Shaping a minibinder against a CN hydrolase domain

A proline wedged between a tyrosine and a phenylalanine marks this site on the target, a CN hydrolase domain-containing protein from Opisthokonta. Every structure and binding effect described here is computed, and none has been measured.

Target sequence: MDSSIFDSMALFEECQVSPSVSAVDAPHFLKEHGVFYQASTEIGKVVAQLDHEGVSWEPSSFRRVLPILVNDSRIRQILDSFDTQCRPACWILGSNYPNHYFASTILEDEDQDHRIAVYICSAGSELEIFVRSQYLPSAGVKAANGMYEVPYPFLIDVKKLQEMKVRMTEGGVMIVHPRFAVGSSGGRAIGYGLPEKGYKFKGTASK

Starting binder: MKEFYKKIQSKLEFYLKNPEILLENPEKVIEEAVDLMIENKGSEKKEIILLKFMYDIHYFYIEIKSQ

The predicted pose of the binder on its target:
């Protein structure tokens, strides 16, 4: 395995993970880097429609998004391992002042490696990411949206991670590890938490 | 909590008065604050104090580095 190919900054295009990353490789890409993203006008339109109807924060809205998500072969390959039929956790990632980044959890147990957060992003989305930030010691302050603000100076000054900008002018999808640090300087995103199919989480009763 | 706040404020004041020490190893200052945040995980007030401290140190470092 040569992980250096997936560390290339060229693979992180402005609006998508490079098309050179195949559908077969997309799940590994996500696991290795903590993120996968793809611009999509259809997703941007769905976000606008959900917002218009006033149901964007409802978990059941995921059922309306799922058919669009699986039209993309790379997203479909990633989602094949996850339970898309369950009632997902749901939250909003809105635009913030610069240099504020959030993870959906600060838990470091292995259960978190068997979850993903799927963000459907509005038109006008500008997101900031730190590739491989899911590997860092997890610390953060609980925010009003239920996410955890990760210390920006730790990311930049200590770990010297490079902030990357993702711009999805017409909307799109971003899938991340739960500990992955993401910020938003434009637009808004609806986050859905999905568990891996068949995985038995500690401390959670089987449904 | 008064004691924790005073401790962190004293550290900030020390670096404000001794910027050359901060310039020597700013990463260590931030890393120690993160270690404290991890040690105090679950104490929201302490976590907020440490987050603000890290931002204050970071912006001060940027300011003095540019001189």
């Amino acid at each position: 395995m040569d992980s250096s190919i997936f560390d290339s900054m060229a693979l992180f295009e402005e609006c998508q993970v490079s098309p050179s990353v195949s559908a077969v490789d997309a799940p590994h890409f996500l696991k290795e880097h903590g993120v996968f993203y793809q611009a999509s006008t259809e997703i941007g339109k769905v976000v606008a429609q959900l917002d218009h109807e006033g149901v964007s924060w409802e978990p059941s809205s995921f059922r309306r998004v799922l058919p669009i998500l699986v039209n993309d072969s790379r997203i479909r390959q990633i989602l094949d391992s996850f339970d898309t039929q369950c009632r997902p956790a749901c939250w909003i990632l809105g635009s913030n002042y610069p240099n504020h980044y959030f993870a959906s959890t600060i838990l470091e147990d292995e259960d978190q490696d068997h979850r993903i957060a799927v963000y459907i992003c509005s038109a006008g989305s500008e997101l900031e990411i730190f590739v491989r930030s899911q590997y860092l010691p997890s610390a953060g302050v609980k925010a009003a949206n239920g996410m955890y603000e990760v210390p920006y100076p730790f990311l930049i000054d200590v770990k010297k991670l490079q902030e990357m900008k993702v711009r999805m002018t017409e909307g799109g999808v971003m899938i991340v590890h739960p500990r992955f640090a993401v910020g938003s300087s434009g637009g808004r995103a609806i986050g859905y938490g999905l568990p891996e199919k068949g995985y038995k989480f500690k401390g959670t009763a089987s449904k | 909590m008064k004691e924790f706040y005073k401790k962190i404020q004293s550290k900030l004041e020390f670096y404000l008065k001794n910027p050359e020490i901060l310039l020597e190893n700013p990463e260590k200052v931030i890393e120690e604050a993160v270690d404290l945040m991890i040690e105090n995980k679950g104490s929201e007030k302490k976590e907020i104090i440490l987050l603000k401290f890290m931002y204050d140190i970071h912006y001060f470092y940027i300011e003095i580095k540019s001189q």

That proline is Pro153. The 67-residue binder lays its second and third helices over it and the neighbouring Pro151. Mutations are always in the binder, and residues numbered 99 or higher are always the target's. Each round starts from the best design so far, the working design.

Given methionine 37 to threonine, methionine 54 to leucine and tyrosine 55 to isoleucine, the first variant is expected to bind far more weakly than the start. No reliable complex emerges. Both methionines lie against Pro151 and Tyr55 hydrogen-bonds to Glu149 and the Asn99 backbone, so shorter, branched replacements may lack the reach.

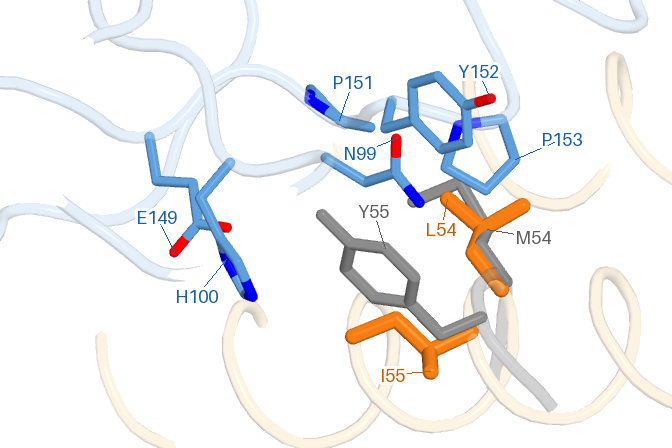
Tyrosine 55 to isoleucine and methionine 54 to leucine, overlaid on the earlier pose near Glu149, Pro151 and Pro153, with old side chains gray, new ones orange and target residues blue. In every panel, a dashed line is a polar contact in that particular model; the description keeps to bonds found in a majority of the models.

Swap glutamate 27 to isoleucine and glutamate 31 to methionine, and predicted binding ends up much weaker. Both glutamates rest on Val158, where hydrophobic replacements look reasonable, so the contacts do not explain why the placement becomes uncertain.

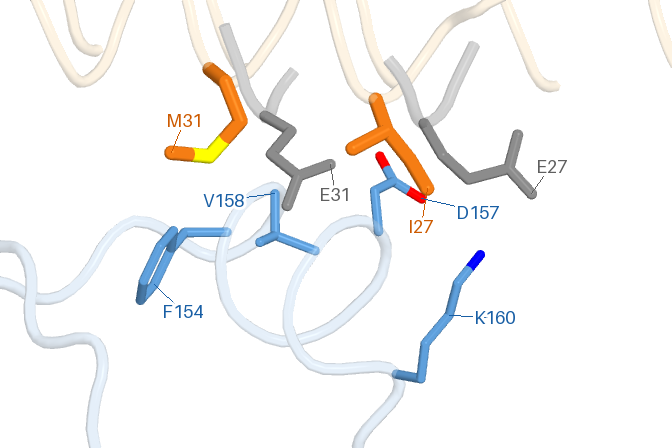
Glutamate 27 to isoleucine and glutamate 31 to methionine, near Val158 and Lys160.

The variant with glutamate 27 to serine, glutamate 47 to tyrosine and histidine 58 to leucine shows sharply reduced binding in the model. Its position is unresolved. His58 covers Tyr152 and Pro153 and hydrogen-bonds to Asp157, a bond leucine cannot make, though the other mutations may contribute.

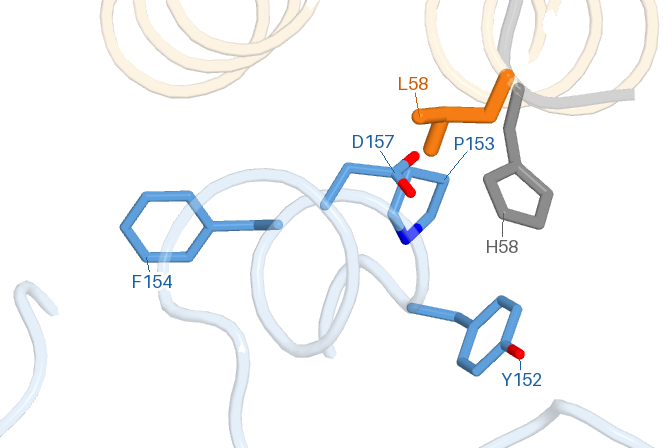
Histidine 58 to leucine, overlaid on the earlier pose near Tyr152, Pro153 and Asp157.

If the binder takes glutamate 44 to aspartate, glutamate 47 to lysine and methionine 54 to serine, the complex is predicted to form far less readily. No dependable pose remains. Serine probably leaves the two prolines poorly covered, and Lys47 brings positive charge towards Lys142.

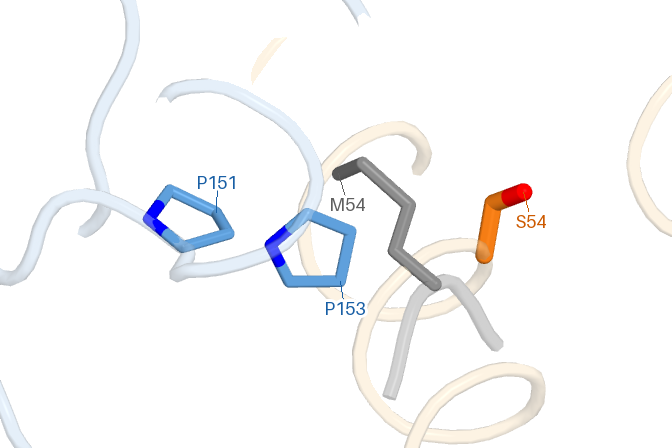
Methionine 54 to serine, beside Pro151 and Pro153.

With glutamate 31 to aspartate, glutamate 47 to aspartate and leucine 51 to isoleucine, the variant should fall well short of the working design. These are conservative mutations, yet the docking becomes unreliable. Leu51 fits among Val141, Glu149 and Pro151, where shape may matter as much as hydrophobicity.

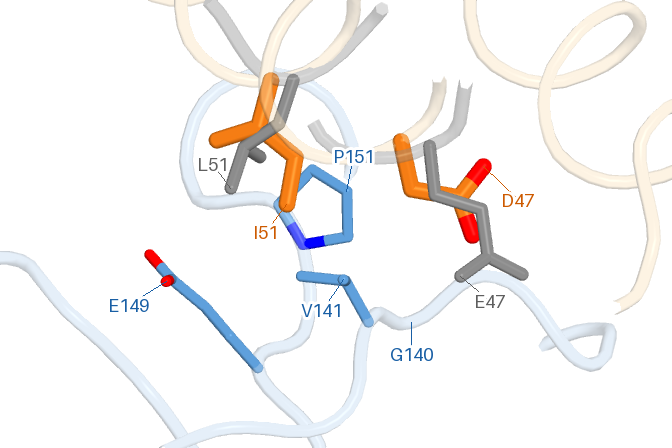
Leucine 51 to isoleucine and glutamate 47 to aspartate, near Val141, Glu149 and Pro151.

Change isoleucine 38 to valine and lysine 41 to leucine, and the model gives a much weaker binder. It cannot be placed with confidence. Ile38 only grazes the Pro137 to Ala139 loop, whereas Lys41 leans on Ile106 and hydrogen-bonds to the Ser138 backbone, which leucine's side chain cannot do.

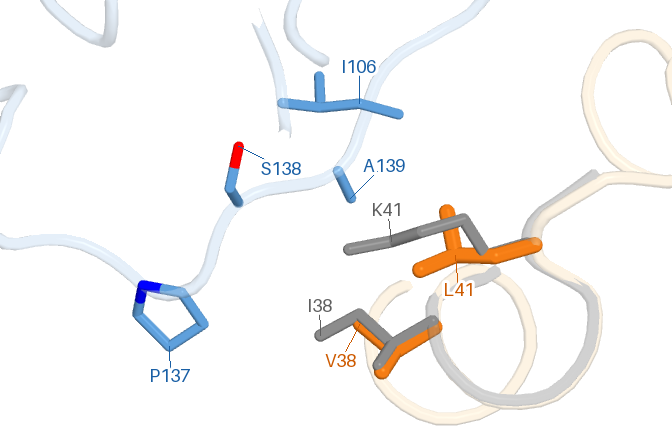
Lysine 41 to leucine and isoleucine 38 to valine, overlaid on the earlier pose near Ile106 and Ser138.

Valine 34 to tyrosine with tyrosine 55 to phenylalanine shows greatly reduced predicted binding. The binder shifts. Tyr34 adds Pro137 and Val158 to valine's contact with Phe154, while Phe55, lacking the hydrogen-bonding hydroxyl, leaves Tyr152 and Pro153 for Val141 and Pro151. Glu31 gains a salt bridge to Lys160, but Glu27, Ile30 and Glu31 come off Val158, and Glu27 lands beside the like-charged Asp157.

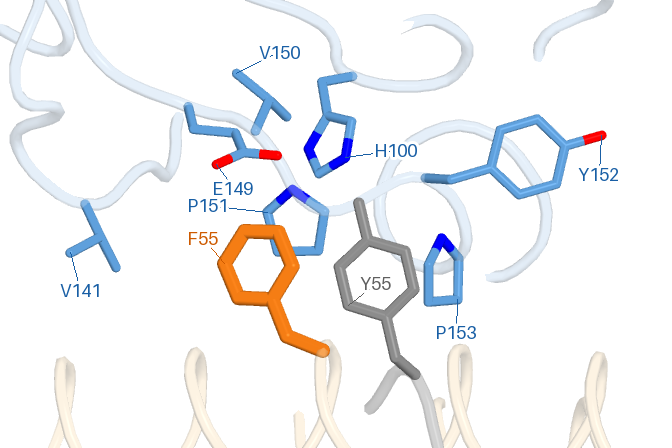
Tyrosine 55 to phenylalanine, near Val141, Glu149, Pro151 and Pro153.

If proline 26 to phenylalanine accompanies valine 34 to tyrosine, the complex is expected to form more readily. Phe26 reaches Asp157, which proline did not steadily touch. Tyr34 now packs against Pro137, Ala139, Pro151 and Phe154 and hydrogen-bonds to the backbone of Pro137 and Ala139. Together they seem to outweigh lost packing of Glu27 on Val158 and His58 on Asp157. Both mutations enter the working design.

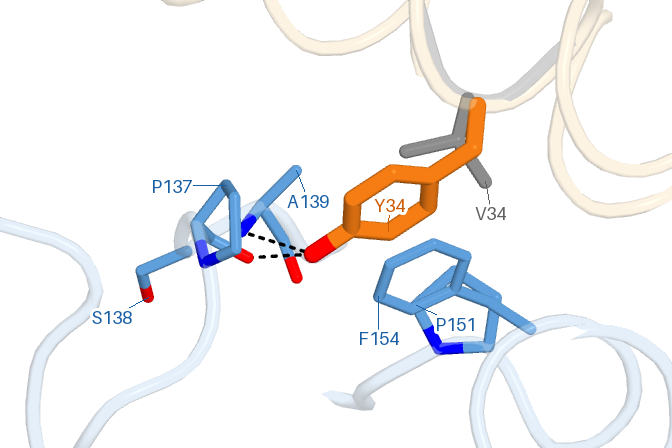
Valine 34 to tyrosine, among Pro137, Ala139, Pro151 and Phe154.

Given lysine 41 to methionine, leucine 51 to phenylalanine and histidine 58 to lysine, predicted binding falls far below the new working design. No trustworthy pose results. Methionine forfeits Lys41's backbone bonds, now to Ile106 and Ser138, phenylalanine may crowd Val141, and lysine lacks histidine's flat face for Pro153.

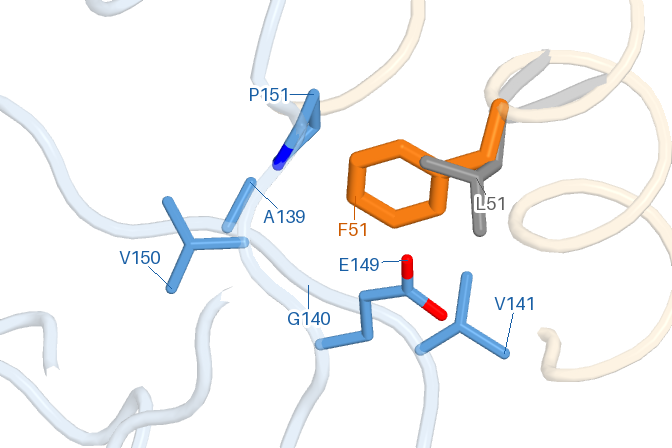
Leucine 51 to phenylalanine, overlaid on the earlier pose near Val141, Glu149 and Pro151.

Swap lysine 41 to glutamine and tyrosine 55 to phenylalanine, and the binder comes out weaker in the prediction. Gln41 merely brushes Ile106 and Ala139, without lysine's hydrogen bonds. Phe55 keeps tyrosine's packing on His100, Tyr152 and Pro153 but loses the bond to Glu149, and Ile48 leaves Val141.

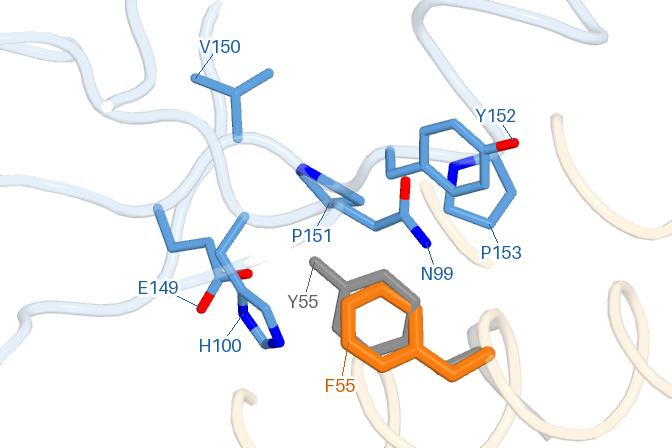
Tyrosine 55 to phenylalanine, near His100, Glu149, Tyr152 and Pro153.

The variant with lysine 41 to glutamine and isoleucine 62 to lysine shows essentially unchanged computed binding, and is not kept. Neither residue at 62 steadily contacts the target, and Gln41 again loses the backbone bonds. Those bonds therefore look dispensable here, which points to Phe55, alone or with Gln41, in the previous loss.

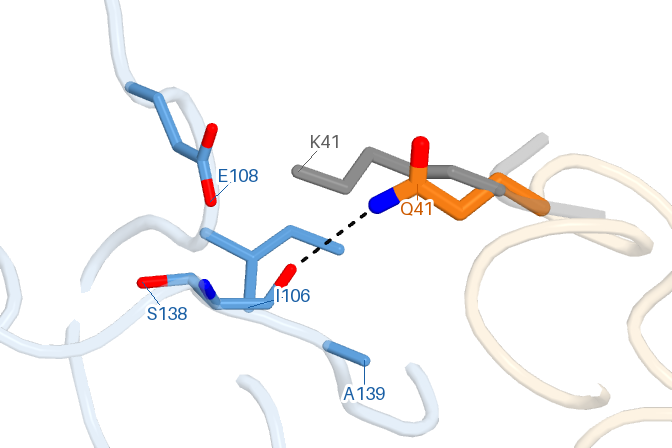
Lysine 41 to glutamine, near Ile106, Ser138 and Ala139.

If the binder undergoes tyrosine 55 to lysine and histidine 58 to phenylalanine, the modelled complex forms much less readily. Its geometry is uncertain. Lysine removes a ring from Tyr152 and Pro153, and phenylalanine cannot hydrogen-bond to Asp157; either could be responsible.

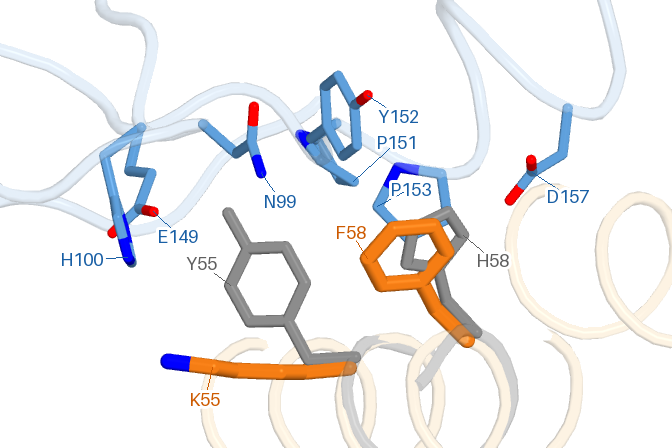
Tyrosine 55 to lysine and histidine 58 to phenylalanine, overlaid on the earlier pose near Tyr152, Pro153 and Asp157.

Given tyrosine 34 to alanine and isoleucine 38 to asparagine, the variant is expected to trail the working design by a long way. It finds no convincing placement. Ile38 has little contact to lose, so emptying the space Tyr34 fills between Pro137 and Phe154 is the likelier cause.

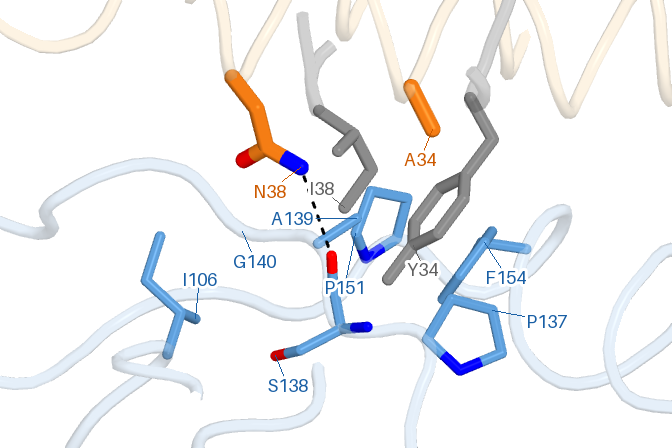
Tyrosine 34 to alanine and isoleucine 38 to asparagine, near Pro137, Ala139 and Phe154.

Swap phenylalanine 26 to leucine, glutamate 47 to threonine and tyrosine 55 to phenylalanine, and predicted binding ends up stronger. Leu26 still meets Asp157, Thr47 still only skims Gly140 and Val141, and Phe55 keeps the ring packing without the Glu149 bond. Elsewhere Glu27 regains Val158, Ile30 reaches Phe154 and Lys41 reaches Ala139, suggesting a snugger fit overall. No single mutation earns the credit, and Phe55's effect appears to depend on its company. All three are carried forward.

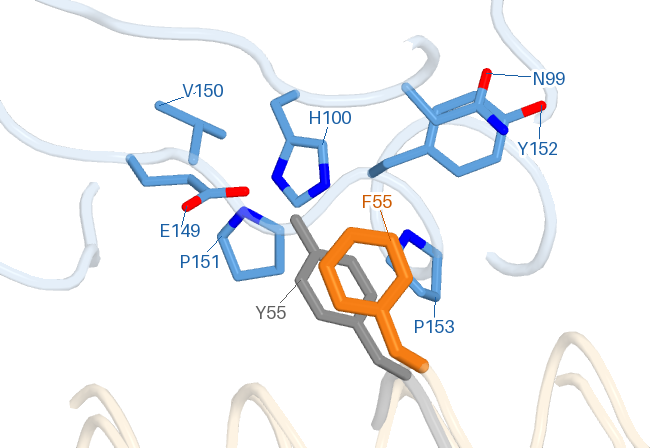
Tyrosine 55 to phenylalanine, beside His100, Tyr152 and Pro153.

Threonine 47 to serine with tyrosine 59 to tryptophan shows about the same predicted binding, so the working design stands. Ser47 stays peripheral, and Trp59 trades a hydrogen bond to Asn99 for packing against it, apparently an even exchange.

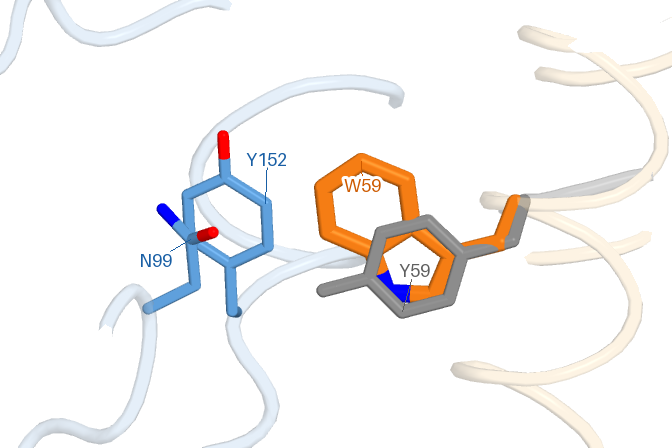
Tyrosine 59 to tryptophan, near Asn99 and Tyr152.

If the binder takes methionine 37 to histidine, lysine 41 to glutamate and phenylalanine 55 to leucine, the complex should form far less readily. The model settles on no firm pose. Histidine may fit poorly where methionine lines Ala139, Gly140 and Pro151, Glu41 brings negative charge towards backbone carbonyls, and leucine removes the ring over Pro153.

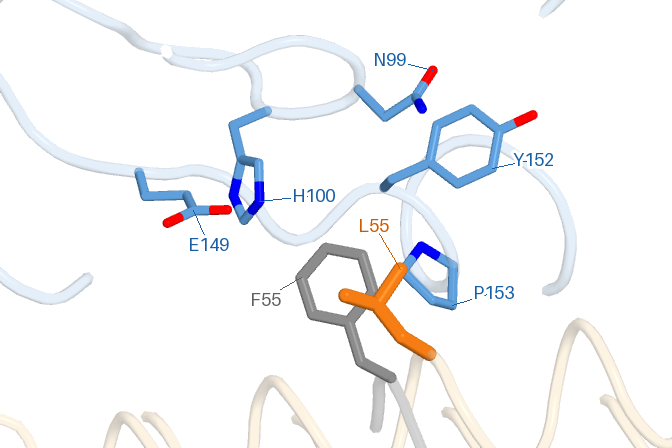
Phenylalanine 55 to leucine, near His100, Tyr152 and Pro153.

Given lysine 41 to tyrosine and tyrosine 59 to lysine, the variant is expected to fall far short of the working design. The arrangement is again doubtful. Tyrosine may be too bulky between Ile106 and Ser138, and lysine may replace the ring beside Asn99 poorly.

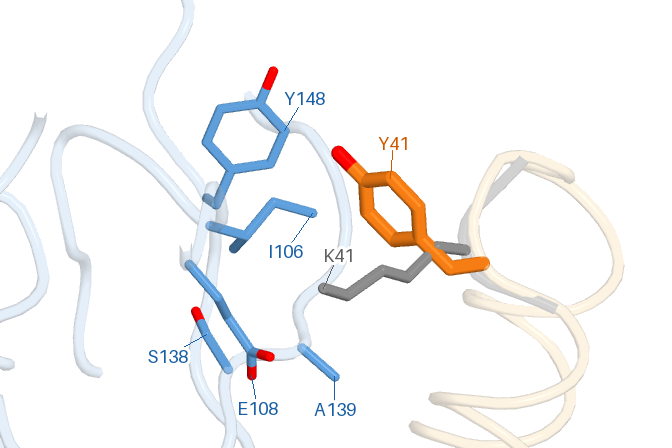
Lysine 41 to tyrosine, overlaid on the earlier pose near Ile106, Ser138 and Ala139.

The best design comes from round 14, carrying proline 26 to leucine, valine 34 to tyrosine, glutamate 47 to threonine and tyrosine 55 to phenylalanine. It is predicted to bind far better than the start, with a confidently modelled interface.

Final binder: MKEFYKKIQSKLEFYLKNPEILLENLEKVIEEAYDLMIENKGSEKKTIILLKFMFDIHYFYIEIKSQ

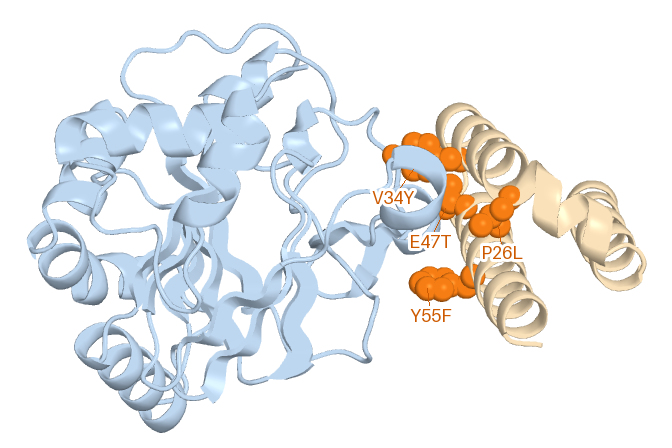
The final complex, with the target pale blue, the binder pale orange and side chains that differ from the start as orange spheres.

The predictions favor covering Pro151 and Pro153 with Met37, Leu51, Met54 and an aromatic ring at 55, with His58 alongside to hydrogen-bond to Asp157. They favor tyrosine at 34, packing on Phe154 while bonding to the Pro137 and Ala139 backbone. At the edge they favor a hydrophobic residue at 26, and Ile30 with Glu27 and Glu31 around Val158, Glu27 also pairing with Lys160. Position 41 accepts lysine or glutamine, 47 threonine or serine, and 59 tyrosine or tryptophan. Although every round combines mutations, the pattern argues against shrinking or reshaping the side chains over the prolines, removing the ring at 55, replacing His58, or putting a hydrophobic or acidic residue at 41.